The target is the universal stress protein UspA from Micrococcaceae.

Target sequence: MAIILAAADSPAGHAARDFAVQEARRRDTDLVVFPVDGSEPDAAAFDYQRVSFERAAARSRDAVGDLVDLTNREDVEAVVVGVRRRSPAGKIFLGSSAQQIILESAVPVISVKPAPGH

Starting minibinder sequence: SNEVNIFIFPGVSKESFMRLPESTREVAKRTRDYIRDQLENDPDLSPGYRTFLQRVLAKLEELLA

Backbone model:
């Protein structure tokens, strides 16, 4: 069994990463780290042994579409995605990538909003 | 601490949902309540975003029924 992290090098992406590690450990699953923003995830940031790294095909223009396709793998249980605070009022912003993942994923999508002050 | 929401939309069956940990299903209940509140009380929702939230809410209500 596995969970997928939609990885991004941002405060929201780092909050999602931290949650995904804790959730993979709690579930006793693999964690598949899949960048959606062109960044290269730092393996040292993952304090978990069952981590693997996958990414969009070299010629792909649609990393999010490739991640969505990966959700059809039978051992995938969930996707974790970071979302941003929209305003000082603490509302969330779901960019087009997060909305696409939520609408097209074959499995539940867990959104993670970083704590205030990030 | 970080706030967690679950959004669930097409392809997620009731059976798959019920296999999730209880703590994850409790987050889904909080997500449903959050979306209901946004739809009722947030005047700044764009029509497209409102439609998106309505679709997600309908699925959550089905799964949690």
């Amino acid at each position: 069994m596995a969970i997928i992290l939609a990885a991004a090098d941002s405060p929201a992406g780092h909050a999602a990463r931290d949650f995904a590690v804790q959730e993979a450990r709690r579930r006793d699953t693999d964690l598949v780290v899949f960048p959606v923003d062109g960044s290269e995830p730092d393996a040292a940031a993952f304090d978990y042994q069952r981590v693997s790294f996958e990414r969009a095909a070299a010629r792909s223009r649609d990393a999010v579409g490739d991640l969505v396709d990966l959700t059809n793998r039978e051992d995938v249980e969930a996707v974790v995605v970071g979302v941003r605070r929209r305003s000082p009022a603490g509302k969330i912003f779901l960019g087009s990538s997060a909305q696409q993942i939520i609408l097209e994923s074959a499995v539940p999508v867990i959104s993670v909003k970083p704590a205030p002050g990030h | 601490s970080n706030e967690v929401n679950i959004f669930i939309f097409p392809g997620v069956s009731k059976e798959s949902f019920m296999r999730l940990p209880e703590s994850t299903r409790e987050v889904a209940k909080r997500t449903r309540d959050y979306i209901r509140d946004q739809l009722e009380n947030d005047p700044d929702l764009s029509p497209g975003y409102r439609t998106f939230l309505q679709r997600v809410l309908a699925k959550l209500e089905e799964l949690l029924a």

All structures and binding effects described here were computed, and none was measured.

## Variant 1: positions 8 and 49

For the binder in complex with the target, p.Ile8Val with p.Tyr49Met was predicted to enhance affinity greatly over the start. The smaller loop residue Val8 still rested against target Pro108. In helix 3, Met49 only grazed target Leu94 and Gln99, whereas tyrosine had packed against Leu94.

Elsewhere, binder Glu3 gained a salt bridge to target Arg85, and binder Tyr34 a hydrogen bond to the target Gly90 backbone, while binder Pro10 left target Leu103. The benefit may have been indirect, and neither change could be credited alone. Both entered the running best.

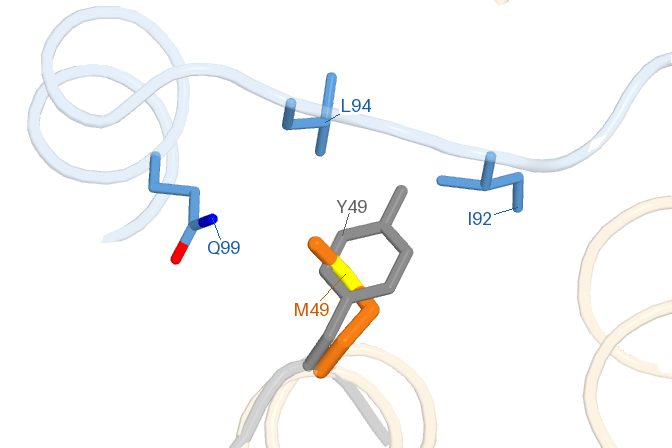
The p.Tyr49Met change beside target Ile92, Leu94 and Gln99, with the old side chain gray, the new one orange and target residues blue. Only one of the repeated predictions is pictured each time, with dashes for its possible hydrogen bonds; a bond that most other predictions lack is treated as absent in the text.

## Variant 2: position 34

The predicted outcome for p.Tyr34Gln was essentially unchanged affinity. In helix 2, glutamine kept the hydrogen bond to the target Gly90 backbone but gave up the ring's contact with target Ile92. Binder Ile35 reached Ile92 instead, while binder Asp44 lost a salt bridge to target Lys91. Such gains and losses may have cancelled, and the change was not kept.

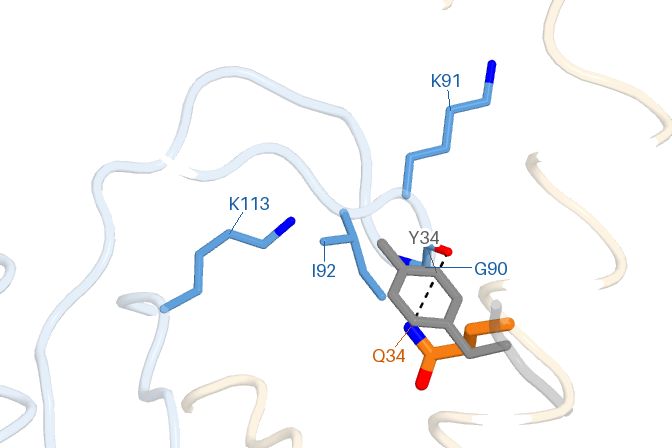
The p.Tyr34Gln change with target Gly90, Lys91, Ile92 and Lys113.

## Variant 3: positions 8 and 19

The computed binding outlook for p.Val8Ala with p.Arg19Phe was strongly negative. Ala8 made a backbone hydrogen bond to target Val109, but both it and binder Leu20 lost their packing against target Pro108. In helix 1, Arg19 had only brushed the target, and phenylalanine found no stable partner. Reduced nonpolar cover of Pro108 was a plausible cause, though the changes were not separated. Both were dropped.

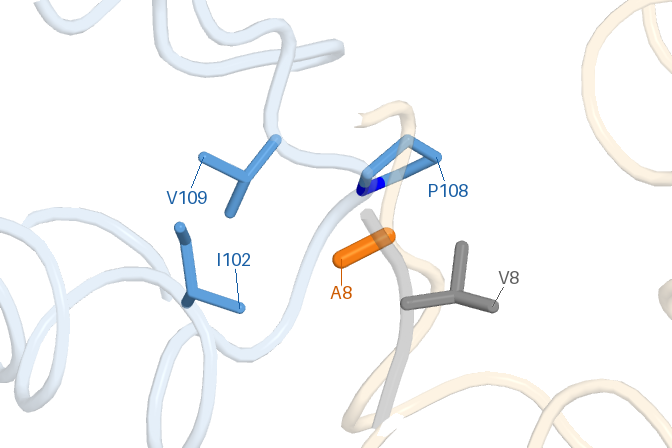
The p.Val8Ala change with target Ile102, Pro108 and Val109.

## Variant 4: position 9

Relative to the running best, p.Phe9Lys made the modelled interaction much weaker. The loop phenylalanine had lain against target Ile102 and Leu103; lysine turned to target Glu104 and Ser105, hydrogen bonding to the Glu104 backbone. A charged side chain probably suited the hydrophobic patch poorly and found too little compensation beside it. Phe9 stayed.

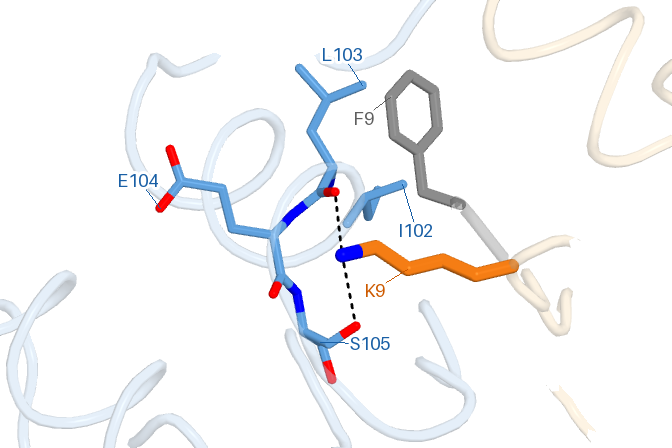
The p.Phe9Lys change with target Ile102, Leu103, Glu104 and Ser105.

## Variant 5: position 2

The short version for p.Asn2Asp: much worse predicted binding. In the binder's N-terminal loop, asparagine had packed against target Val112 and hydrogen bonded to the target Ala115 backbone. Aspartate did neither. Although similar in size, it carries a negative charge and lacks the amide's hydrogen bond donor, which may explain the loss. The change was dropped.

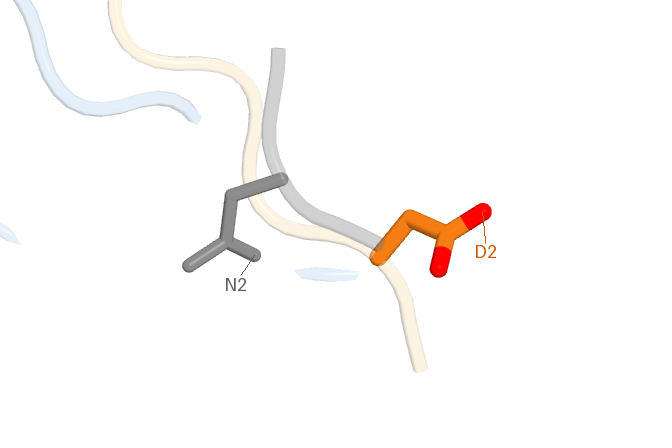
The p.Asn2Asp change, with the old binder overlaid on the new pose and no target residue near enough to draw.

## Variant 6: positions 11 and 53

In the complex, p.Gly11Met with p.Leu53Phe was predicted to reduce affinity sharply. Loop residue Met11 reached target Glu104, where glycine had made little contact. In helix 3, Phe53 lost leucine's packing against target Ile92, and the binder also lost polar links to target Gly90 and Lys91. The bulkier ring may have disturbed the fit along that target loop, but its effect was not isolated. Neither change was kept.

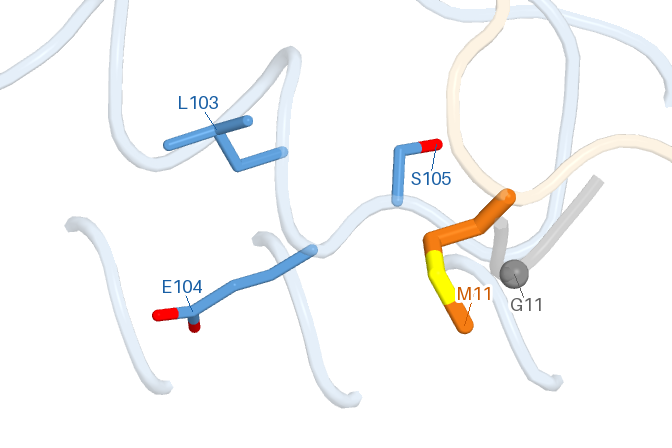
The p.Gly11Met change with target Leu103, Glu104 and Ser105.

## Variant 7: position 3

For p.Glu3Ser, the prediction was a large loss of affinity. This strand position kept its backbone hydrogen bond to target Lys113, but short, neutral serine lost the packing there and the salt bridges to both Lys113 and target Arg85. Charge pairing therefore appeared important, and Glu3 stayed.

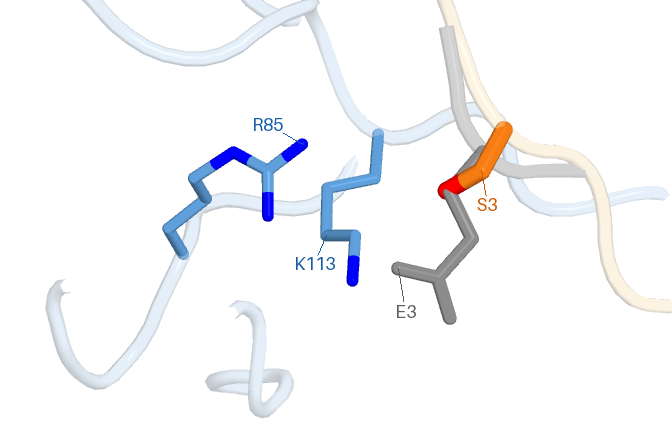
The p.Glu3Ser change with target Arg85 and Lys113.

## Variant 8: positions 2 and 6

The modelled binding outlook for p.Asn2Glu with p.Ile6Asn was very poor. Glu2 held no lasting contact, while strand residue Asn6 met target Val112, whereas isoleucine had skimmed target Pro108 to Ile110. The binder shifted, breaking its Glu3 salt bridge to target Lys113 and its Phe7 backbone bond to target Val109. An acid at position 2 was again suspect, although the polar replacement at position 6 could have contributed. Both were dropped.

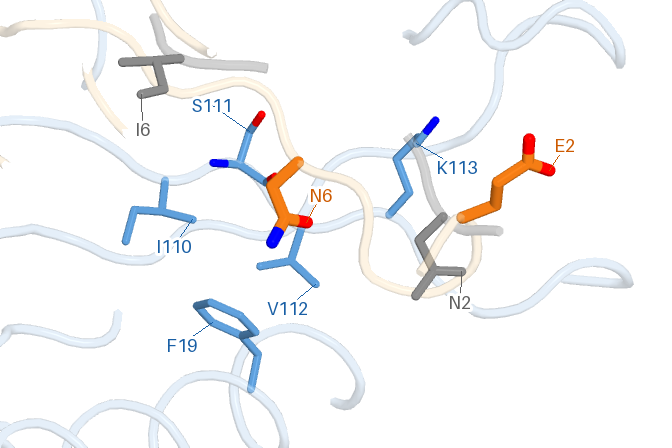
The p.Asn2Glu and p.Ile6Asn changes with target Phe19 and Ile110 to Lys113, the old binder overlaid on the new pose.

## Variant 9: position 2

Compared with the running best, p.Asn2Tyr left the predicted interaction about as strong. Tyrosine kept contact with target Val112, added target Asp18 and Phe19, and hydrogen bonded to target Gln22 instead of Ala115. Binder Ser1 took up a backbone bond to target Ala115. The site evidently had room for a large uncharged residue, but Asn2 was retained.

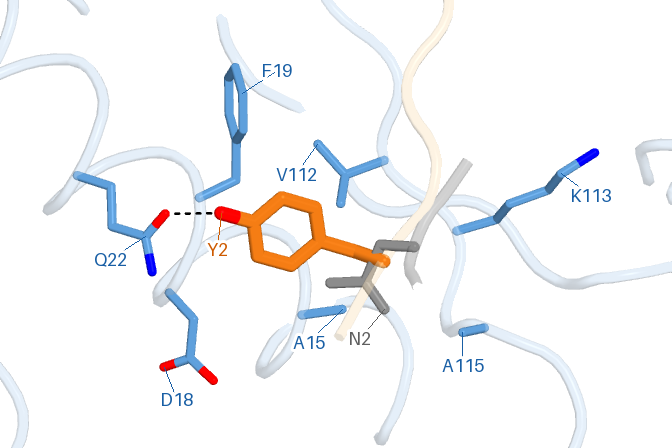
The p.Asn2Tyr change with target residues including Asp18, Phe19, Gln22, Val112 and Ala115.

## Variant 10: positions 1 and 7

In short, p.Ser1Asp with p.Phe7Leu gave much worse computed binding. The terminal residue only grazed target Ala115 in either form. On the strand, leucine preserved packing against target Leu94 and Ile102 and the backbone bond to target Val109, but no longer reached target Ser111. That small difference did not clearly explain so large a loss. Neither change was kept.

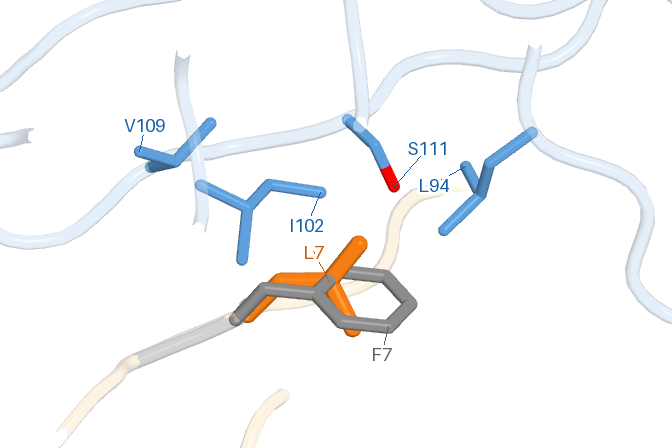
The p.Phe7Leu change with target Leu94, Ile102, Val109 and Ser111.

## Variant 11: position 3

For the bound minibinder, p.Glu3His was predicted to be a strongly affinity-reducing change. Histidine kept both the backbone bond and the packing with target Lys113, yet formed no salt bridge to it or to target Arg85. Together with the serine result, this suggested that the missing charge mattered more than size. Glu3 stayed.

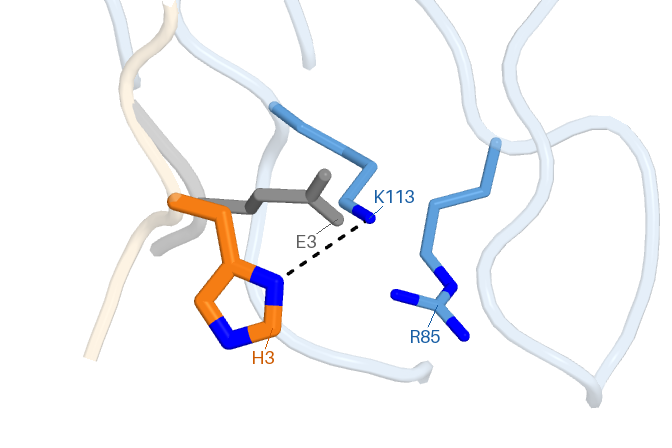
The p.Glu3His change with target Arg85 and Lys113.

## Variant 12: position 9

The predicted outcome for p.Phe9Gly was a large gain of affinity. The ring's packing gave way to a hydrogen bond between the backbones of Gly9 and target Ile102. Binder Pro10 returned to target Leu103, although several polar contacts disappeared, including the salt bridge from binder Glu3 to target Arg85.

Glycine permits close approaches and backbone angles that are difficult for phenylalanine or lysine, so it may have let the loop settle against the target. The change joined the running best.

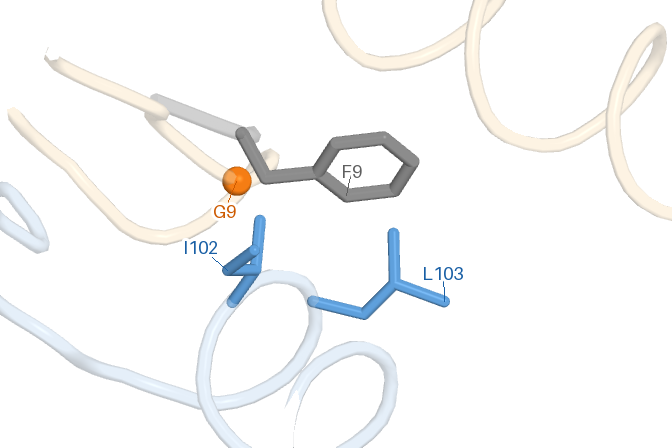
The p.Phe9Gly change with target Ile102 and Leu103.

## Variant 13: position 16

The computed binding outlook for p.Ser16Ala was neutral. Either residue in helix 1 made only glancing contact around target Ala106 and Pro108, so the hydroxyl seemed to contribute little. Ser16 stayed.

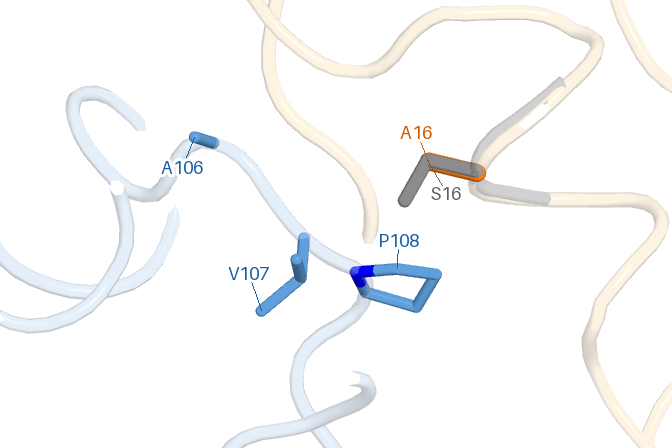
The p.Ser16Ala change with target Ala106, Val107 and Pro108.

## Variant 14: position 34

Relative to the running best, now carrying Gly9, p.Tyr34Gln made the predicted interaction stronger. Here tyrosine had packed against target Ile92 and bonded to its backbone. Glutamine bonded to the target Gly90 backbone instead, as did binder Glu3, while binder Phe7 and Ile35 closed onto Ile92.

The same change had been neutral in variant 2, where tyrosine already held Gly90. Restoring that bond may have made the difference this time. Gln34 was carried forward.

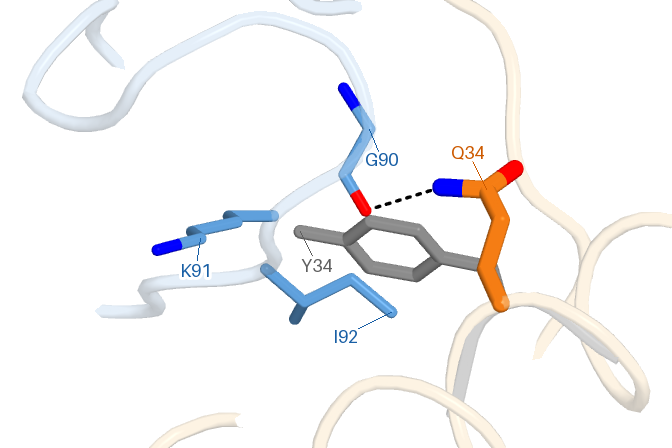
The p.Tyr34Gln change with target Gly90, Lys91 and Ile92.

## Variant 15: position 7

The short version for p.Phe7Trp: little expected change in binding. Tryptophan kept the contacts with target Ile92, Leu94 and Ile102 and added a hydrogen bond to target Ser111. However, binder Ile35 and Leu53 came away from Ile92, perhaps an offsetting cost of the larger ring. Phe7 stayed.

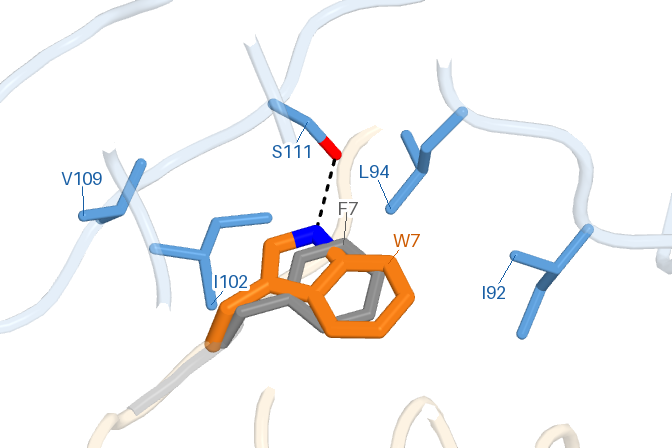
The p.Phe7Trp change with target Ile92, Leu94, Ile102, Val109 and Ser111.

## Variant 16: position 7

In the complex, p.Phe7Leu was predicted to be affinity-neutral. Leucine retained only the packing against target Ile102 and the backbone bond to target Val109, which apparently sufficed. This cast suspicion on p.Ser1Asp in variant 10, although the running best had changed since then. Leucine was not adopted.

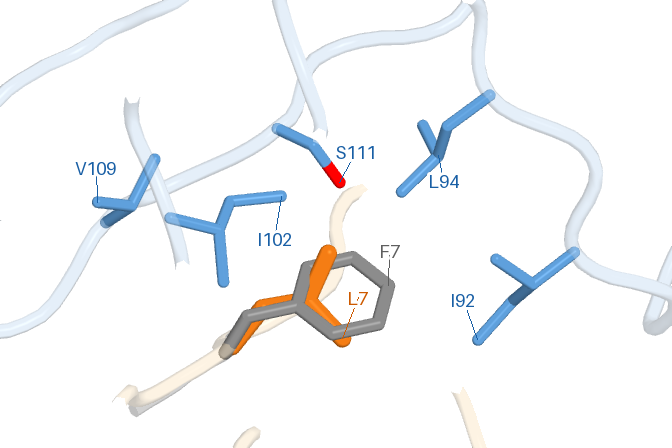
The p.Phe7Leu change with target Ile92, Leu94, Ile102, Val109 and Ser111.

## Variant 17: position 12

For p.Val12Ile, the predicted outcome was a loss of affinity. This loop residue kept its contacts with target Val107 and Pro108 and added Ala106. Meanwhile, binder Pro21 left target Arg27, and binder Ser23 lost its hydrogen bond to target Arg26. The extra bulk may have nudged that part of the binder away. Val12 stayed.

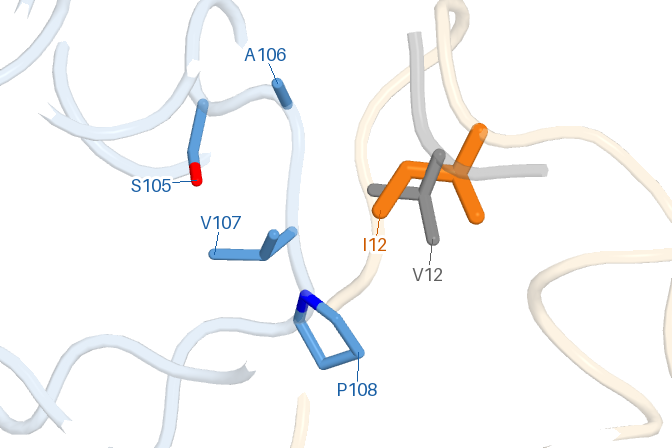
The p.Val12Ile change with target Ser105, Ala106, Val107 and Pro108.

## Variant 18: position 38

The modelled binding outlook for p.Gln38Ala was neutral. In helix 2, alanine still touched target Ile92 but lost glutamine's bond to that residue's backbone and its packing against target Lys91. Those contacts appeared dispensable, though the change was not kept.

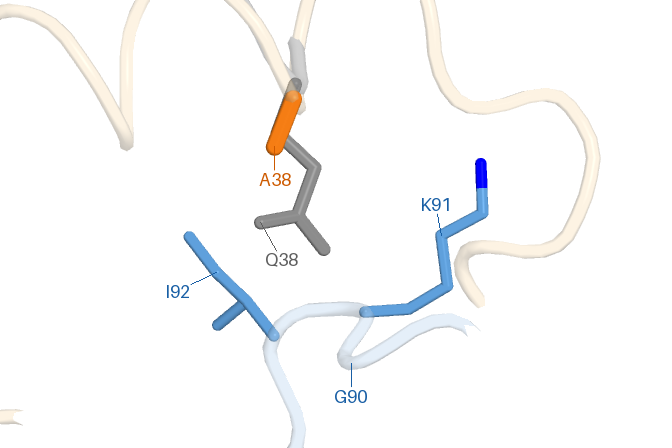
The p.Gln38Ala change with target Gly90, Lys91 and Ile92.

## Variant 19: position 11

Against the running best, p.Gly11Lys made the computed interaction neither clearly stronger nor weaker. Like glycine, lysine only skimmed target Ser105 and Ala106, and it formed no salt bridge with nearby target Glu104. The side chain probably remained mostly in solvent. Gly11 stayed.

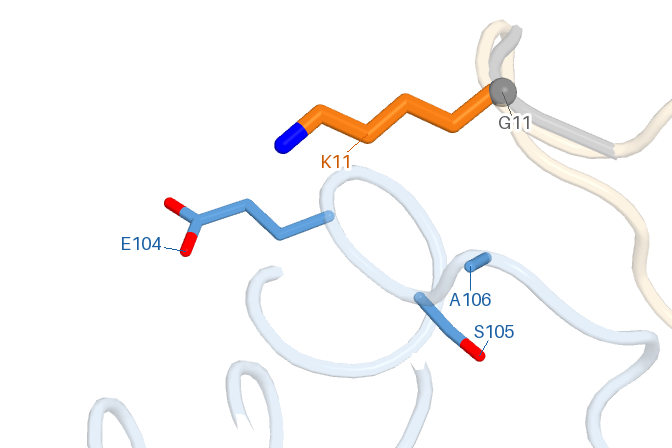
The p.Gly11Lys change with target Glu104, Ser105 and Ala106.

## The overall best design

The best design was variant 14, which combined p.Ile8Val, p.Phe9Gly, p.Tyr34Gln and p.Tyr49Met. It was predicted to bind far better than the start, and its interface was modelled with confidence.

Final sequence: SNEVNIFVGPGVSKESFMRLPESTREVAKRTRDQIRDQLENDPDLSPGMRTFLQRVLAKLEELLA

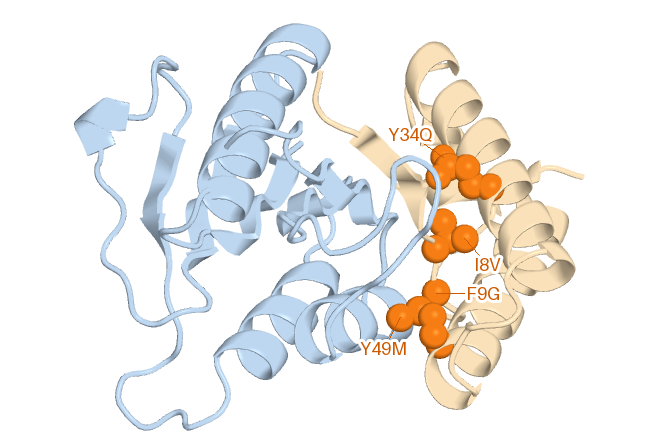
The final complex, with the target pale blue, the binder pale orange and side chains that differ from the start as orange spheres.

## What this target wants from a binder

The predictions favored a binder strand whose positions 3, 5 and 7 paired through the backbone with target Lys113, Ser111 and Val109. Position 3 did best with glutamate, paired in charge with Lys113. Position 2 suited an uncharged hydrogen bond donor, either asparagine or tyrosine. Position 7 accepted phenylalanine, tryptophan or leucine against target Ile102 in the final background.

In the following binder loop, the predictions favored glycine at 9 and valines at 8 and 12 around target Pro108. On the helices, glutamine at 34 helped once Gly9 was present. Binder Ile35, Met49, Phe52 and Leu53 covered the hydrophobic surface around target Ile92, Leu94 and Leu103, although none was tested alone.

The predictions argued against an acid at binder position 2, loss of the acid at 3, lysine at 9 and isoleucine at 12. Asp1, Asn6, Ala8, Met11, Phe19 and Phe53 appeared in the binder only within unfavorable pairs, so the case against each was less certain.